The starting design is a 124-residue nanobody (VHH) with no well-defined position on its target, the phosphocarrier protein HPr from an Actinomycetes bacterium. All structures and binding outcomes here are computed predictions, with no assay behind them.

Target sequence: MPDSSAALSAMCEVVVGSAAGLHARPAAIVVQTASKLQAAITIQKDDGPVINARSIMSLLTGGIHQGDRIILRAVGESAQDDVKVMADLIAKELDEGTEHH

Starting nanobody: QVQLQESGGGLVQAGGSLRLSCAASGRTFSIDQMGWFRQAPGKEREFVATVDGSGGIKVYADFVKGRFTLSRDNAKNMVYLQMNSLKPEDTAVYYCGAKTSKSSTNKAENFDYWGQGTQVTVSS

Folding the sequences together gives this model.
Amino acid sequence: MPDSSAALSAMCEVVVGSAAGLHARPAAIVVQTASKLQAAITIQKDDGPVINARSIMSLLTGGIHQGDRIILRAVGESAQDDVKVMADLIAKELDEGTEHH
Amino acid sequence: QVQLQESGGGLVQAGGSLRLSCAASGRTFSIDQMGWFRQAPGKEREFVATVDGSGGIKVYADFVKGRFTLSRDNAKNMVYLQMNSLKPEDTAVYYCGAKTSKSSTNKAENFDYWGQGTQVTVSS
């Protein structure tokens, strides 16, 4: 009875689409989205550190650039759906060209 | 309208590998997501892995833990599940599923087409 929600976990592999990588505005958008999702989501590039998607500091120091292949892992009742939402987001260019130029 | 055919199942010792294939035919241009689910006797059908139409977004259940790799070849309308480091608890009938909706949910009830299943048996 307790802990049934903790049994739901999912992972996804995605290629970073934003030209700025997961820095600046794309990083802020990722954190804002992760904070609204039910599942706890982490990001990892290669064998590097596990990054909490809700932590702007960890994300900015993670060294994640456009074209990097990263692993998303979600834990929570909505893990399967939430990890796909986050993957779809990360795959896009999140910083509109008009805002930078 | 869409037919799915699985292949590649069989009997393998624990620690071994199998590669499952799923061939789609018919109105394949309408398919968005394809994936794998599995069902062991006496258990509910459980999500294993899915991939979207672009082939870029792949979602795995956590129990996969890097042991299974999903790939999709849209030119051949094929989806593959490479299963490594197999364990006895992986024993199940594996079903290929496809859906035409772009809904993000990976629940079996949202998949429109199913194959007949392929048995995977992992012995100790």
């Amino acid at each position: 009875m307790p802990d049934s929600s903790a049994a739901l976990s999912a992972m996804c592999e995605v290629v970073v689409g934003s030209a700025a990588g997961l820095h600046a505005r794309p990083a802020a958008i990722v954190v804002q989205t992760a904070s609204k999702l039910q599942a706890a989501i982490t990001i990892q590039k290669d064998d590097g550190p596990v990054i909490n998607a809700r932590s702007i500091m960890s994300l900015l120091t993670g060294g994640i650039h456009q074209g990097d292949r990263i692993i998303l892992r979600a834990v929570g009742e909505s893990a399967q759906d939430d990890v796909k939402v986050m993957a779809d987001l990360i795959a896009k260019e999140l910083d509109e060209g008009t805002e930078h130029h | 309208q869409v037919q799915l055919q699985e292949s590649g199942g069989g009997l393998v010792q624990a620690g071994g590998s199998l590669r499952l294939s799923c061939a789609a035919s018919g109105r394949t241009f309408s398919i968005d997501q394809m994936g794998w689910f599995r069902q062991a006797p006496g258990k509910e059908r459980e999500f294993v892995a899915t991939v979207d139409g672009s082939g870029g977004i792949k979602v795995y259940a956590d129990f996969v833990k890097g042991r299974f790799t999903l790939s999709r070849d849209n030119a051949k309308n094929m989806v593959y599940l490479q299963m490594n480091s197999l364990k006895p608890e992986d024993t199940a009938v594996y079903y290929c599923g496809a859906k035409t909706s772009k809904s993000s949910t990976n629940k079996a009830e949202n998949f429109d087409y199913w194959g007949q299943g392929t048995q995977v048996t992992v012995s100790s």

Residues are numbered sequentially along each chain, not by an antibody scheme. Every replacement is made in the nanobody, and each trial is compared with the baseline, meaning the best design so far.

Trial 1 makes T105S in CDR3, and predicted affinity is essentially unchanged. Serine keeps the hydroxyl of threonine and drops its methyl group. Neither version has a reliable placement on HPr, and the starting design remains the baseline.

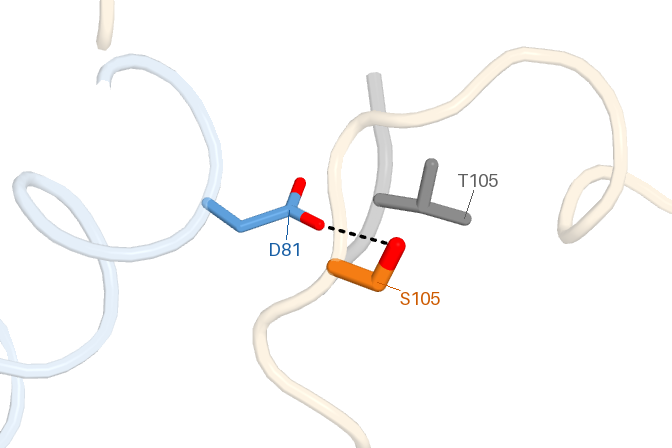
T105S is shown with target D81, with the old side chain in gray, the new one in orange and the target in blue. Only one of the repeated predictions is pictured each time, with dashes for its possible hydrogen bonds; the description keeps to bonds found in a majority of the models.

Trial 2 combines I57V and K58I in CDR2, and predicted affinity is lower. One replacement shortens a hydrophobic side chain, while the other trades a positive charge for a branched hydrocarbon. With the pose still uncertain, no contacts explain the loss, and both are dropped.

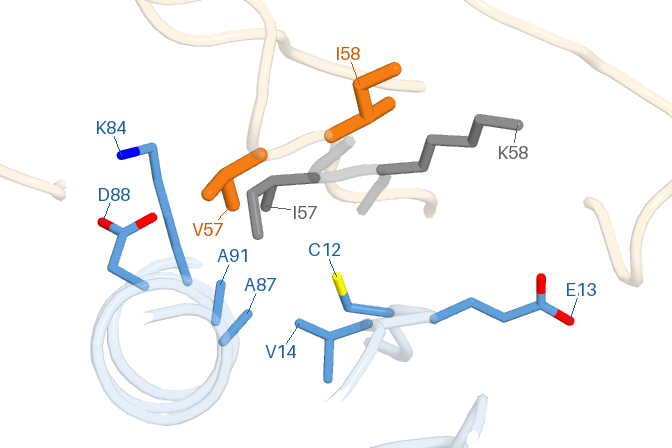
I57V and K58I appear with target residues including E13, V14 and A87.

In trial 3, Q33D in CDR1 and V59F in CDR2 leave predicted affinity about where it was. Adding a carboxylate and an aromatic ring does not settle the nanobody on a site, so the baseline stays.

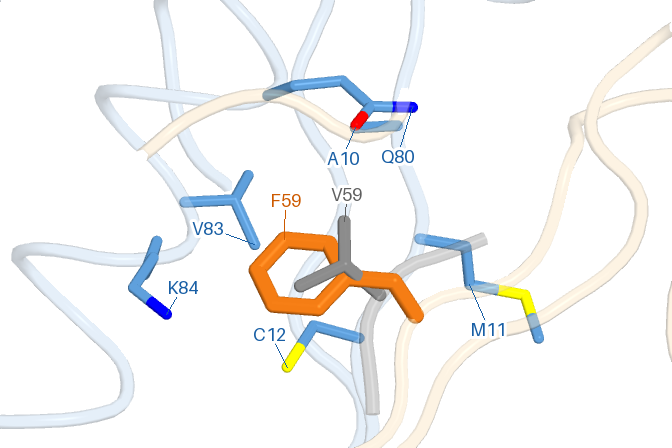
V59F is shown with target residues including M11, C12 and V83.

Trial 4 pairs I57F with S104E in CDR3, giving lower predicted affinity. CDR2 gains a bulky ring and CDR3 a negative charge, but the model is too uncertain to show which is responsible.

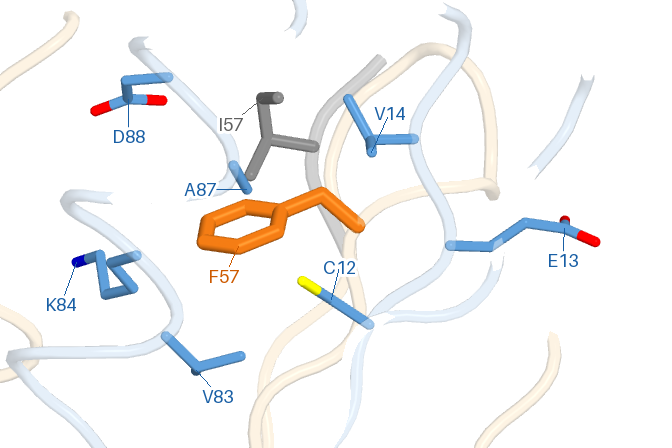
I57F appears with target residues including V14, K84 and A87.

Trial 5 puts I57H and S104F at the same positions, and predicted affinity is again lower than the baseline's. This time position 57 becomes more polar and position 104 more hydrophobic. No dependable pose emerges from this arrangement either.

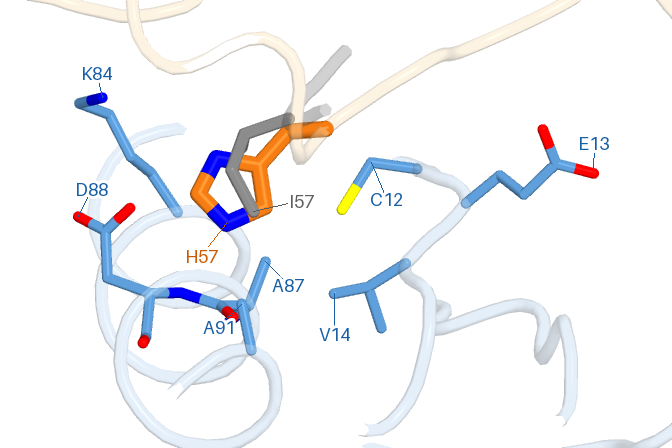
I57H is drawn with target residues including V14, D88 and A91.

With Q33M and S104Y in trial 6, predicted affinity falls. Methionine removes a polar amide from CDR1, and tyrosine puts a large ring where CDR3 had a small side chain. The placement remains unresolved, and the pair is discarded.

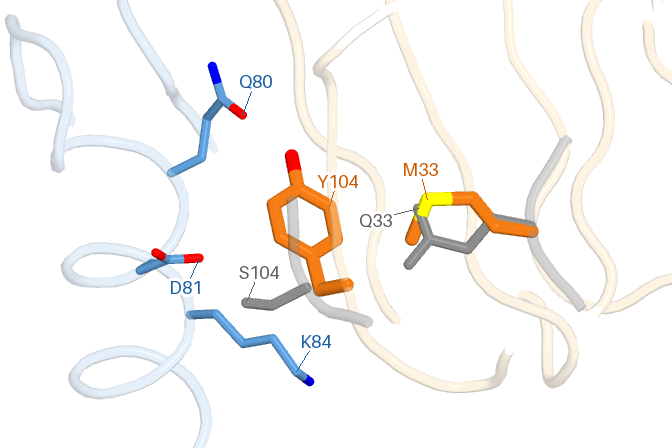
S104Y and Q33M are shown with target Q80, D81 and K84, with the old binder overlaid on the new pose.

Trial 7 makes I57A and K58L, which lower predicted affinity. As in trial 2, position 57 shrinks while position 58 loses its charge, and there are no trustworthy contacts to interpret. The baseline is still the starting sequence.

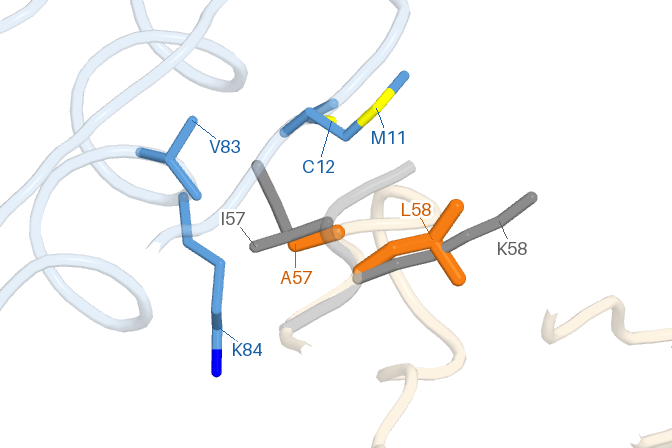
I57A and K58L appear with target M11, C12, V83 and K84, with the old binder overlaid on the new pose.

Trial 8 makes N106L in CDR3, and the modelled interface improves greatly. The nanobody now takes a definite position against an HPr helix and the strand beside it. L106 lies against target K84, and its backbone hydrogen-bonds to target D81.

Lysine has a long hydrocarbon stem beneath its charged tip, which plausibly suits leucine better than the polar amide of asparagine. The backbone bond does not require leucine as such, but good side-chain packing may hold the loop where that bond can form. N106L is carried forward into the new baseline.

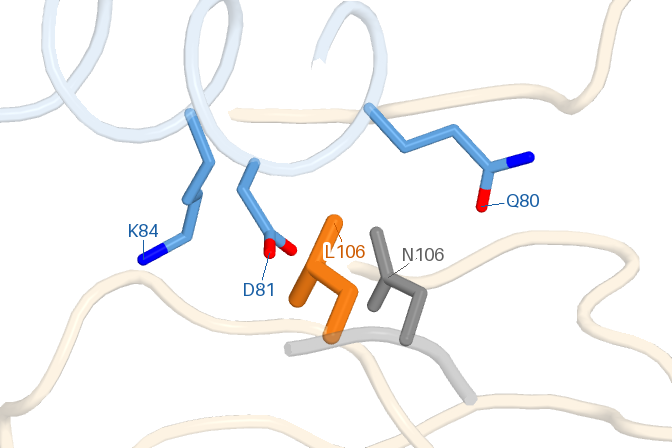
N106L is shown with target Q80, D81 and K84.

Trial 9 adds S104E and T105N, and the modelled interface deteriorates. In the baseline, S104 rests against target K84 and V85 and hydrogen-bonds to D88, while T105 hydrogen-bonds to target D81. E104 gains a salt bridge to K84, but replaces the bond to D88 with a close approach of negative charges. N105 touches D81 without bonding to it.

CDR2 also shifts: binder I57 loses target A91, K58 loses its backbone bond to target E13, and D52 comes near target D88, although V59 picks up target K84. Repulsion and lost bonds probably outweigh the salt bridge. Neither replacement is kept.

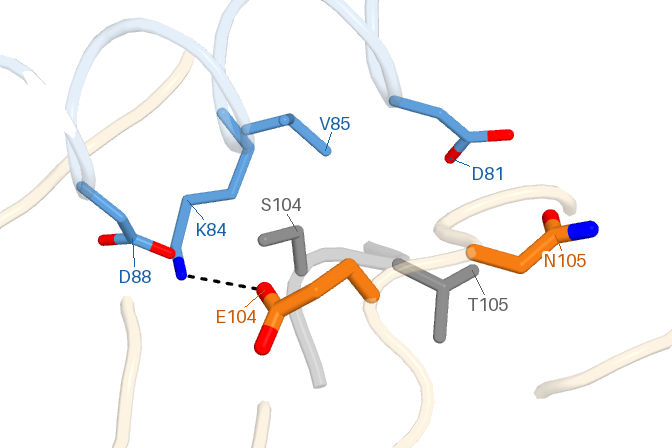
S104E and T105N appear with target D81, K84, V85 and D88.

In trial 10, G56I in CDR2 together with S104E makes predicted affinity much lower. Baseline G56 only grazes target E13, V14, V15 and R69, and the variant no longer has a reliable pose. Glutamate near target D88 is again a suspect, and isoleucine restricts a backbone that glycine left flexible, but their effects cannot be separated here.

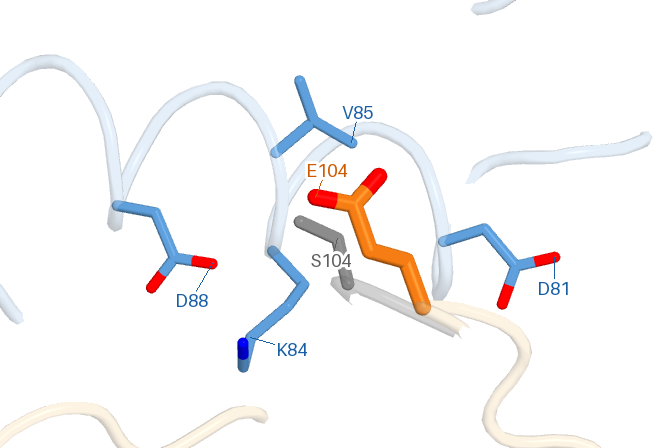
S104E is drawn with target D81, K84, V85 and D88.

Trial 11 combines L106N with N110D, also in CDR3, and predicted affinity is lower. The nanobody adopts a different pose, in which N106 merely brushes target L8 and Q80 and lacks leucine's contacts with D81 and K84. Position 110 makes no lasting contact in either form. The result fits the importance of L106, though it does not isolate it.

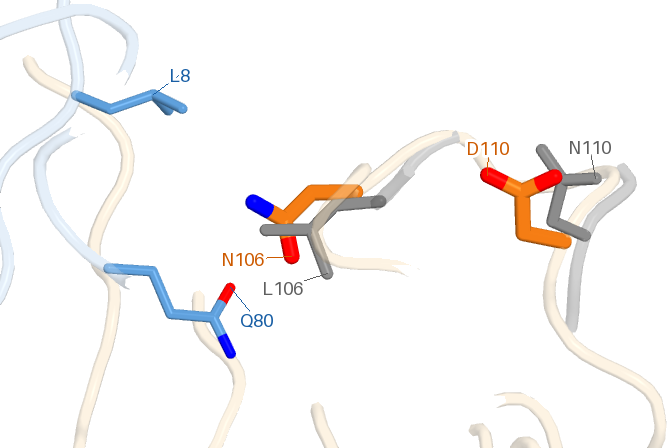
L106N and N110D are shown with target L8 and Q80, with the old binder overlaid on the new pose.

Trial 12 makes L106A alone, and the modelled interface deteriorates sharply. Alanine only skims target Q80 and D81, losing both the packing against K84 and the backbone bond. Farther away, binder I57 loses target A91, and binder K58 and D62 lose hydrogen bonds to target E13 and S9, respectively. Being nonpolar is apparently not enough at position 106: the side chain seems to need leucine's reach to steady the wider interface. L106 stays.

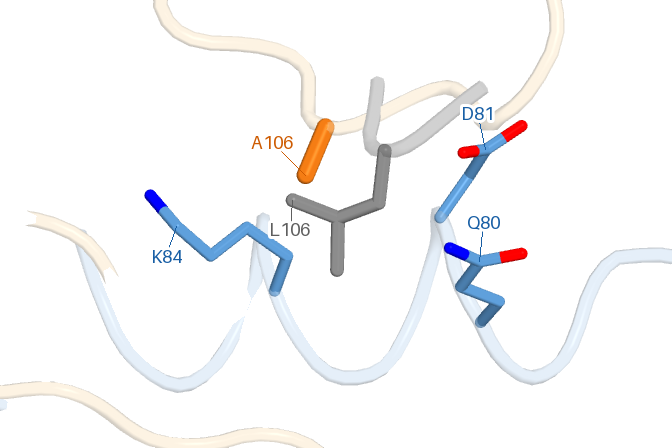
L106A appears with target Q80, D81 and K84.

G56P, in trial 13, leaves predicted affinity roughly level. Proline sits against target C12, where glycine made only glancing contacts along the strand. However, binder Q33 loses target K84, I57 loses target A91, and the backbone bond from K58 to target E13 disappears. The gain and the losses may cancel, and the baseline keeps its glycine.

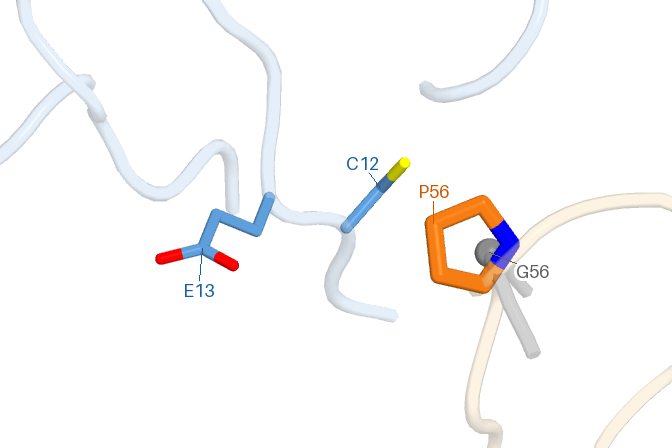
G56P is shown with target C12 and E13, with the old binder overlaid on the new pose.

Trial 14 makes D52T and G56H in CDR2, and predicted affinity is higher. H56 lies against target V15 and forms a backbone-to-backbone hydrogen bond with it, extending the pairing along the HPr strand. T52 lightly touches target K84, whereas D52 had no persistent contact. Binder Q33 gives up its packing against K84, and D62 its backbone bond to target S9.

The new strand contact is an attractive explanation, but removing an acid that approached target D88 in some variants could also help. Neither replacement can take sole credit, and both enter the baseline.

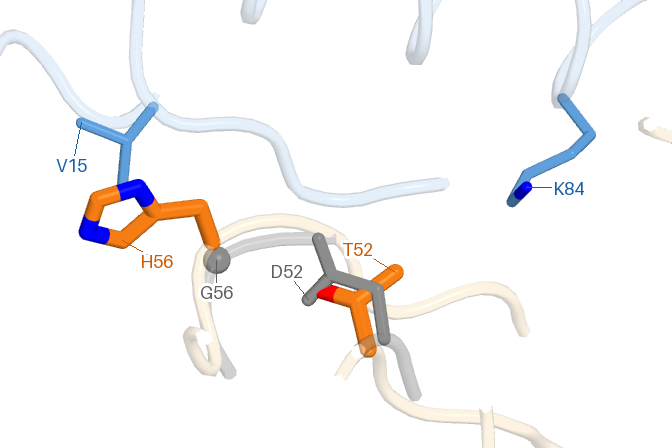
G56H and D52T appear with target V15 and K84.

Trial 15 introduces I57R and, in CDR3, S103W, and predicted affinity drops steeply. Baseline I57 nestles between strand and helix, against target V14, K84, A87, D88 and A91, while S103 just reaches K84. The variant has no settled pose. A long, charged arginine may fit poorly in that largely nonpolar groove, or tryptophan may crowd the helix, or both.

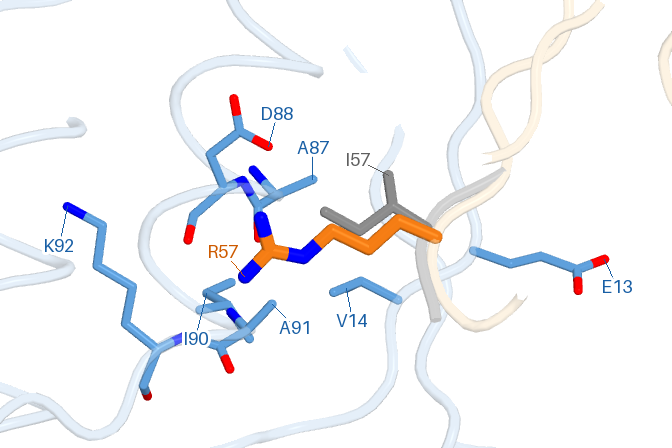
I57R is overlaid on the earlier design's pose, with target residues including V14, A87, D88 and A91.

In trial 16, H56I lowers predicted affinity. Isoleucine preserves both the backbone bond and the packing with target V15, and even adds contact with target A91, so the contacts do not explain the decline. Touching more of the target does not guarantee a better prediction. Since this variant keeps a defined pose, I56 also need not cause the collapse seen in trial 10. Histidine is retained.

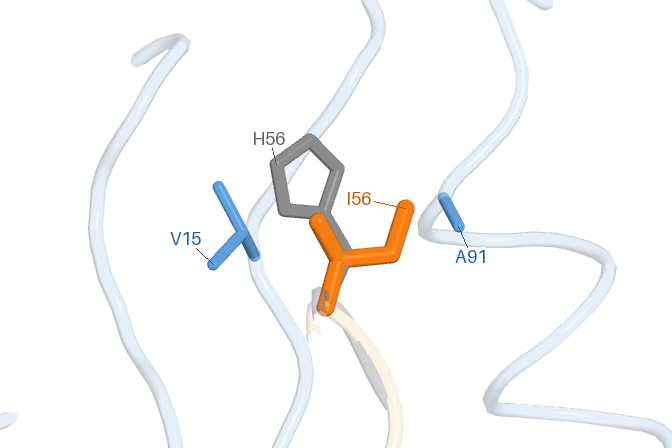
H56I is shown with target V15 and A91.

Trial 17 pairs T105S with N110S, and predicted affinity rises. In this baseline T105 only grazes target D81, as does the serine that replaces it, and position 110 has no consistent target contact before or after. The contacts offer no explanation, though an effect on the shape of CDR3 is possible. T105S was neutral in trial 1, but that design had no defined pose, so the comparison cannot assign the gain to N110S. Both are carried forward.

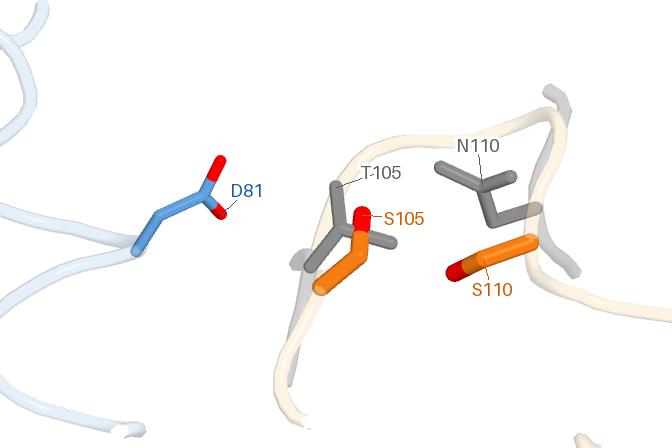
T105S and N110S appear with target D81.

With Q33W in trial 18, the modelled interface deteriorates severely. Baseline Q33 makes only slight contact with target K84, and with tryptophan the nanobody loses its reliable placement. Binder I57, S104 and L106 already gather around that lysine, so there may be too little room for a large, rigid ring. Q33 stays.

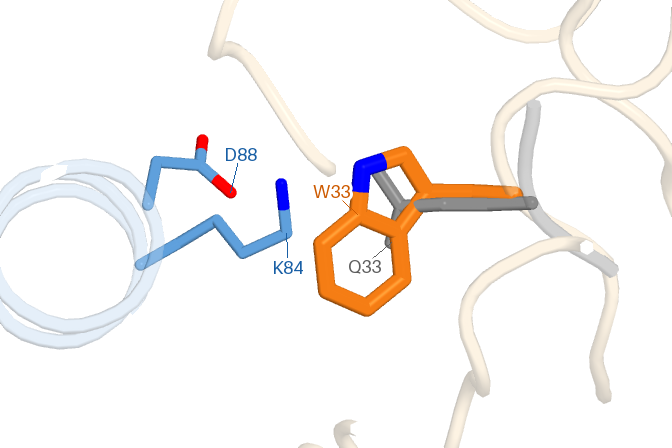
Q33W is overlaid on the earlier design's pose, with target K84 and D88.

Trial 19 combines I57V with K107P in CDR3, and predicted affinity is far lower. Valine still meets target V14, K84 and A87 but no longer reaches D88 or A91. Proline removes the salt bridge from binder K107 to target D81, leaving only a faint touch, and constrains the loop backbone. New contacts from binder Q33 and V59 to target K84, and from L106 to target Q80, do not compensate. Either the reduced packing or the lost charge pair could dominate, and neither replacement is kept.

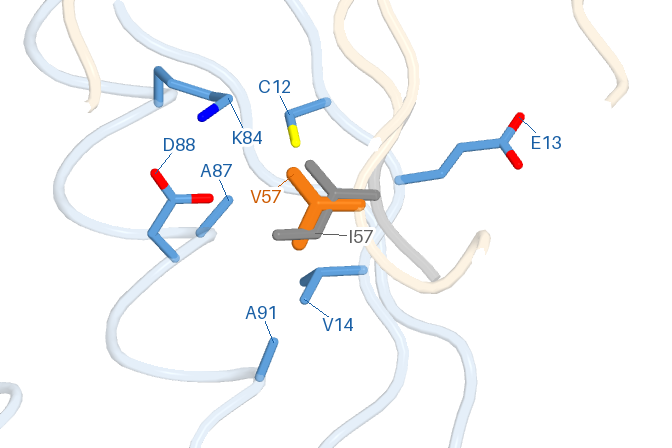
I57V is drawn with target residues including V14, K84, A87, D88 and A91.

The best design overall is the one from trial 17, carrying D52T, G56H, T105S, N106L and N110S. Its predicted affinity is much higher than that of the start, and its interface is modelled with confidence.

Final nanobody: QVQLQESGGGLVQAGGSLRLSCAASGRTFSIDQMGWFRQAPGKEREFVATVTGSGHIKVYADFVKGRFTLSRDNAKNMVYLQMNSLKPEDTAVYYCGAKTSKSSSLKAESFDYWGQGTQVTVSS

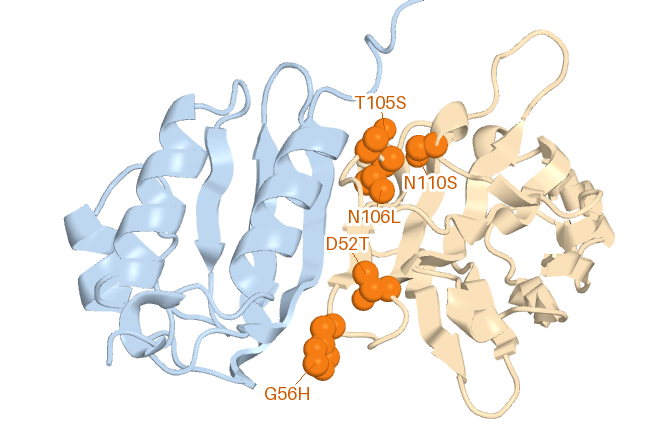
The whole final complex is shown with the target in pale blue, the nanobody in pale orange and the side chains that differ from the start as orange spheres.

Against this HPr, the predictions favor a binder that holds the helix spanning target Q80 to A91 while pairing with the neighboring strand. On the helix, the clearest preference is for a leucine-sized hydrophobic side chain at binder position 106, lying against target K84. Around it, the small hydroxyl side chain of S104 bonds to target D88, the positive K107 pairs with target D81, and framework F47 rests against target Q80.

Along the strand, much of the recognition runs through the backbone, with binder H56, K58 and Y60 bonding to target V15, E13 and M11, respectively. Binder V59 covers target C12, and D62 bonds to target S9. Histidine is favored over isoleucine at 56. I57 fills the groove between strand and helix, and every variant that replaces it fares worse, though always alongside a second replacement. T52, S105 and S110 are worth keeping, even though their individual contributions are unresolved.

The predictions argue against a small or polar residue at 106 and against tryptophan at 33. With less certainty, because the evidence comes from paired replacements, they also disfavor an acid at 104 beside target D88, a shorter or charged side chain at 57, and proline in place of the lysine at 107.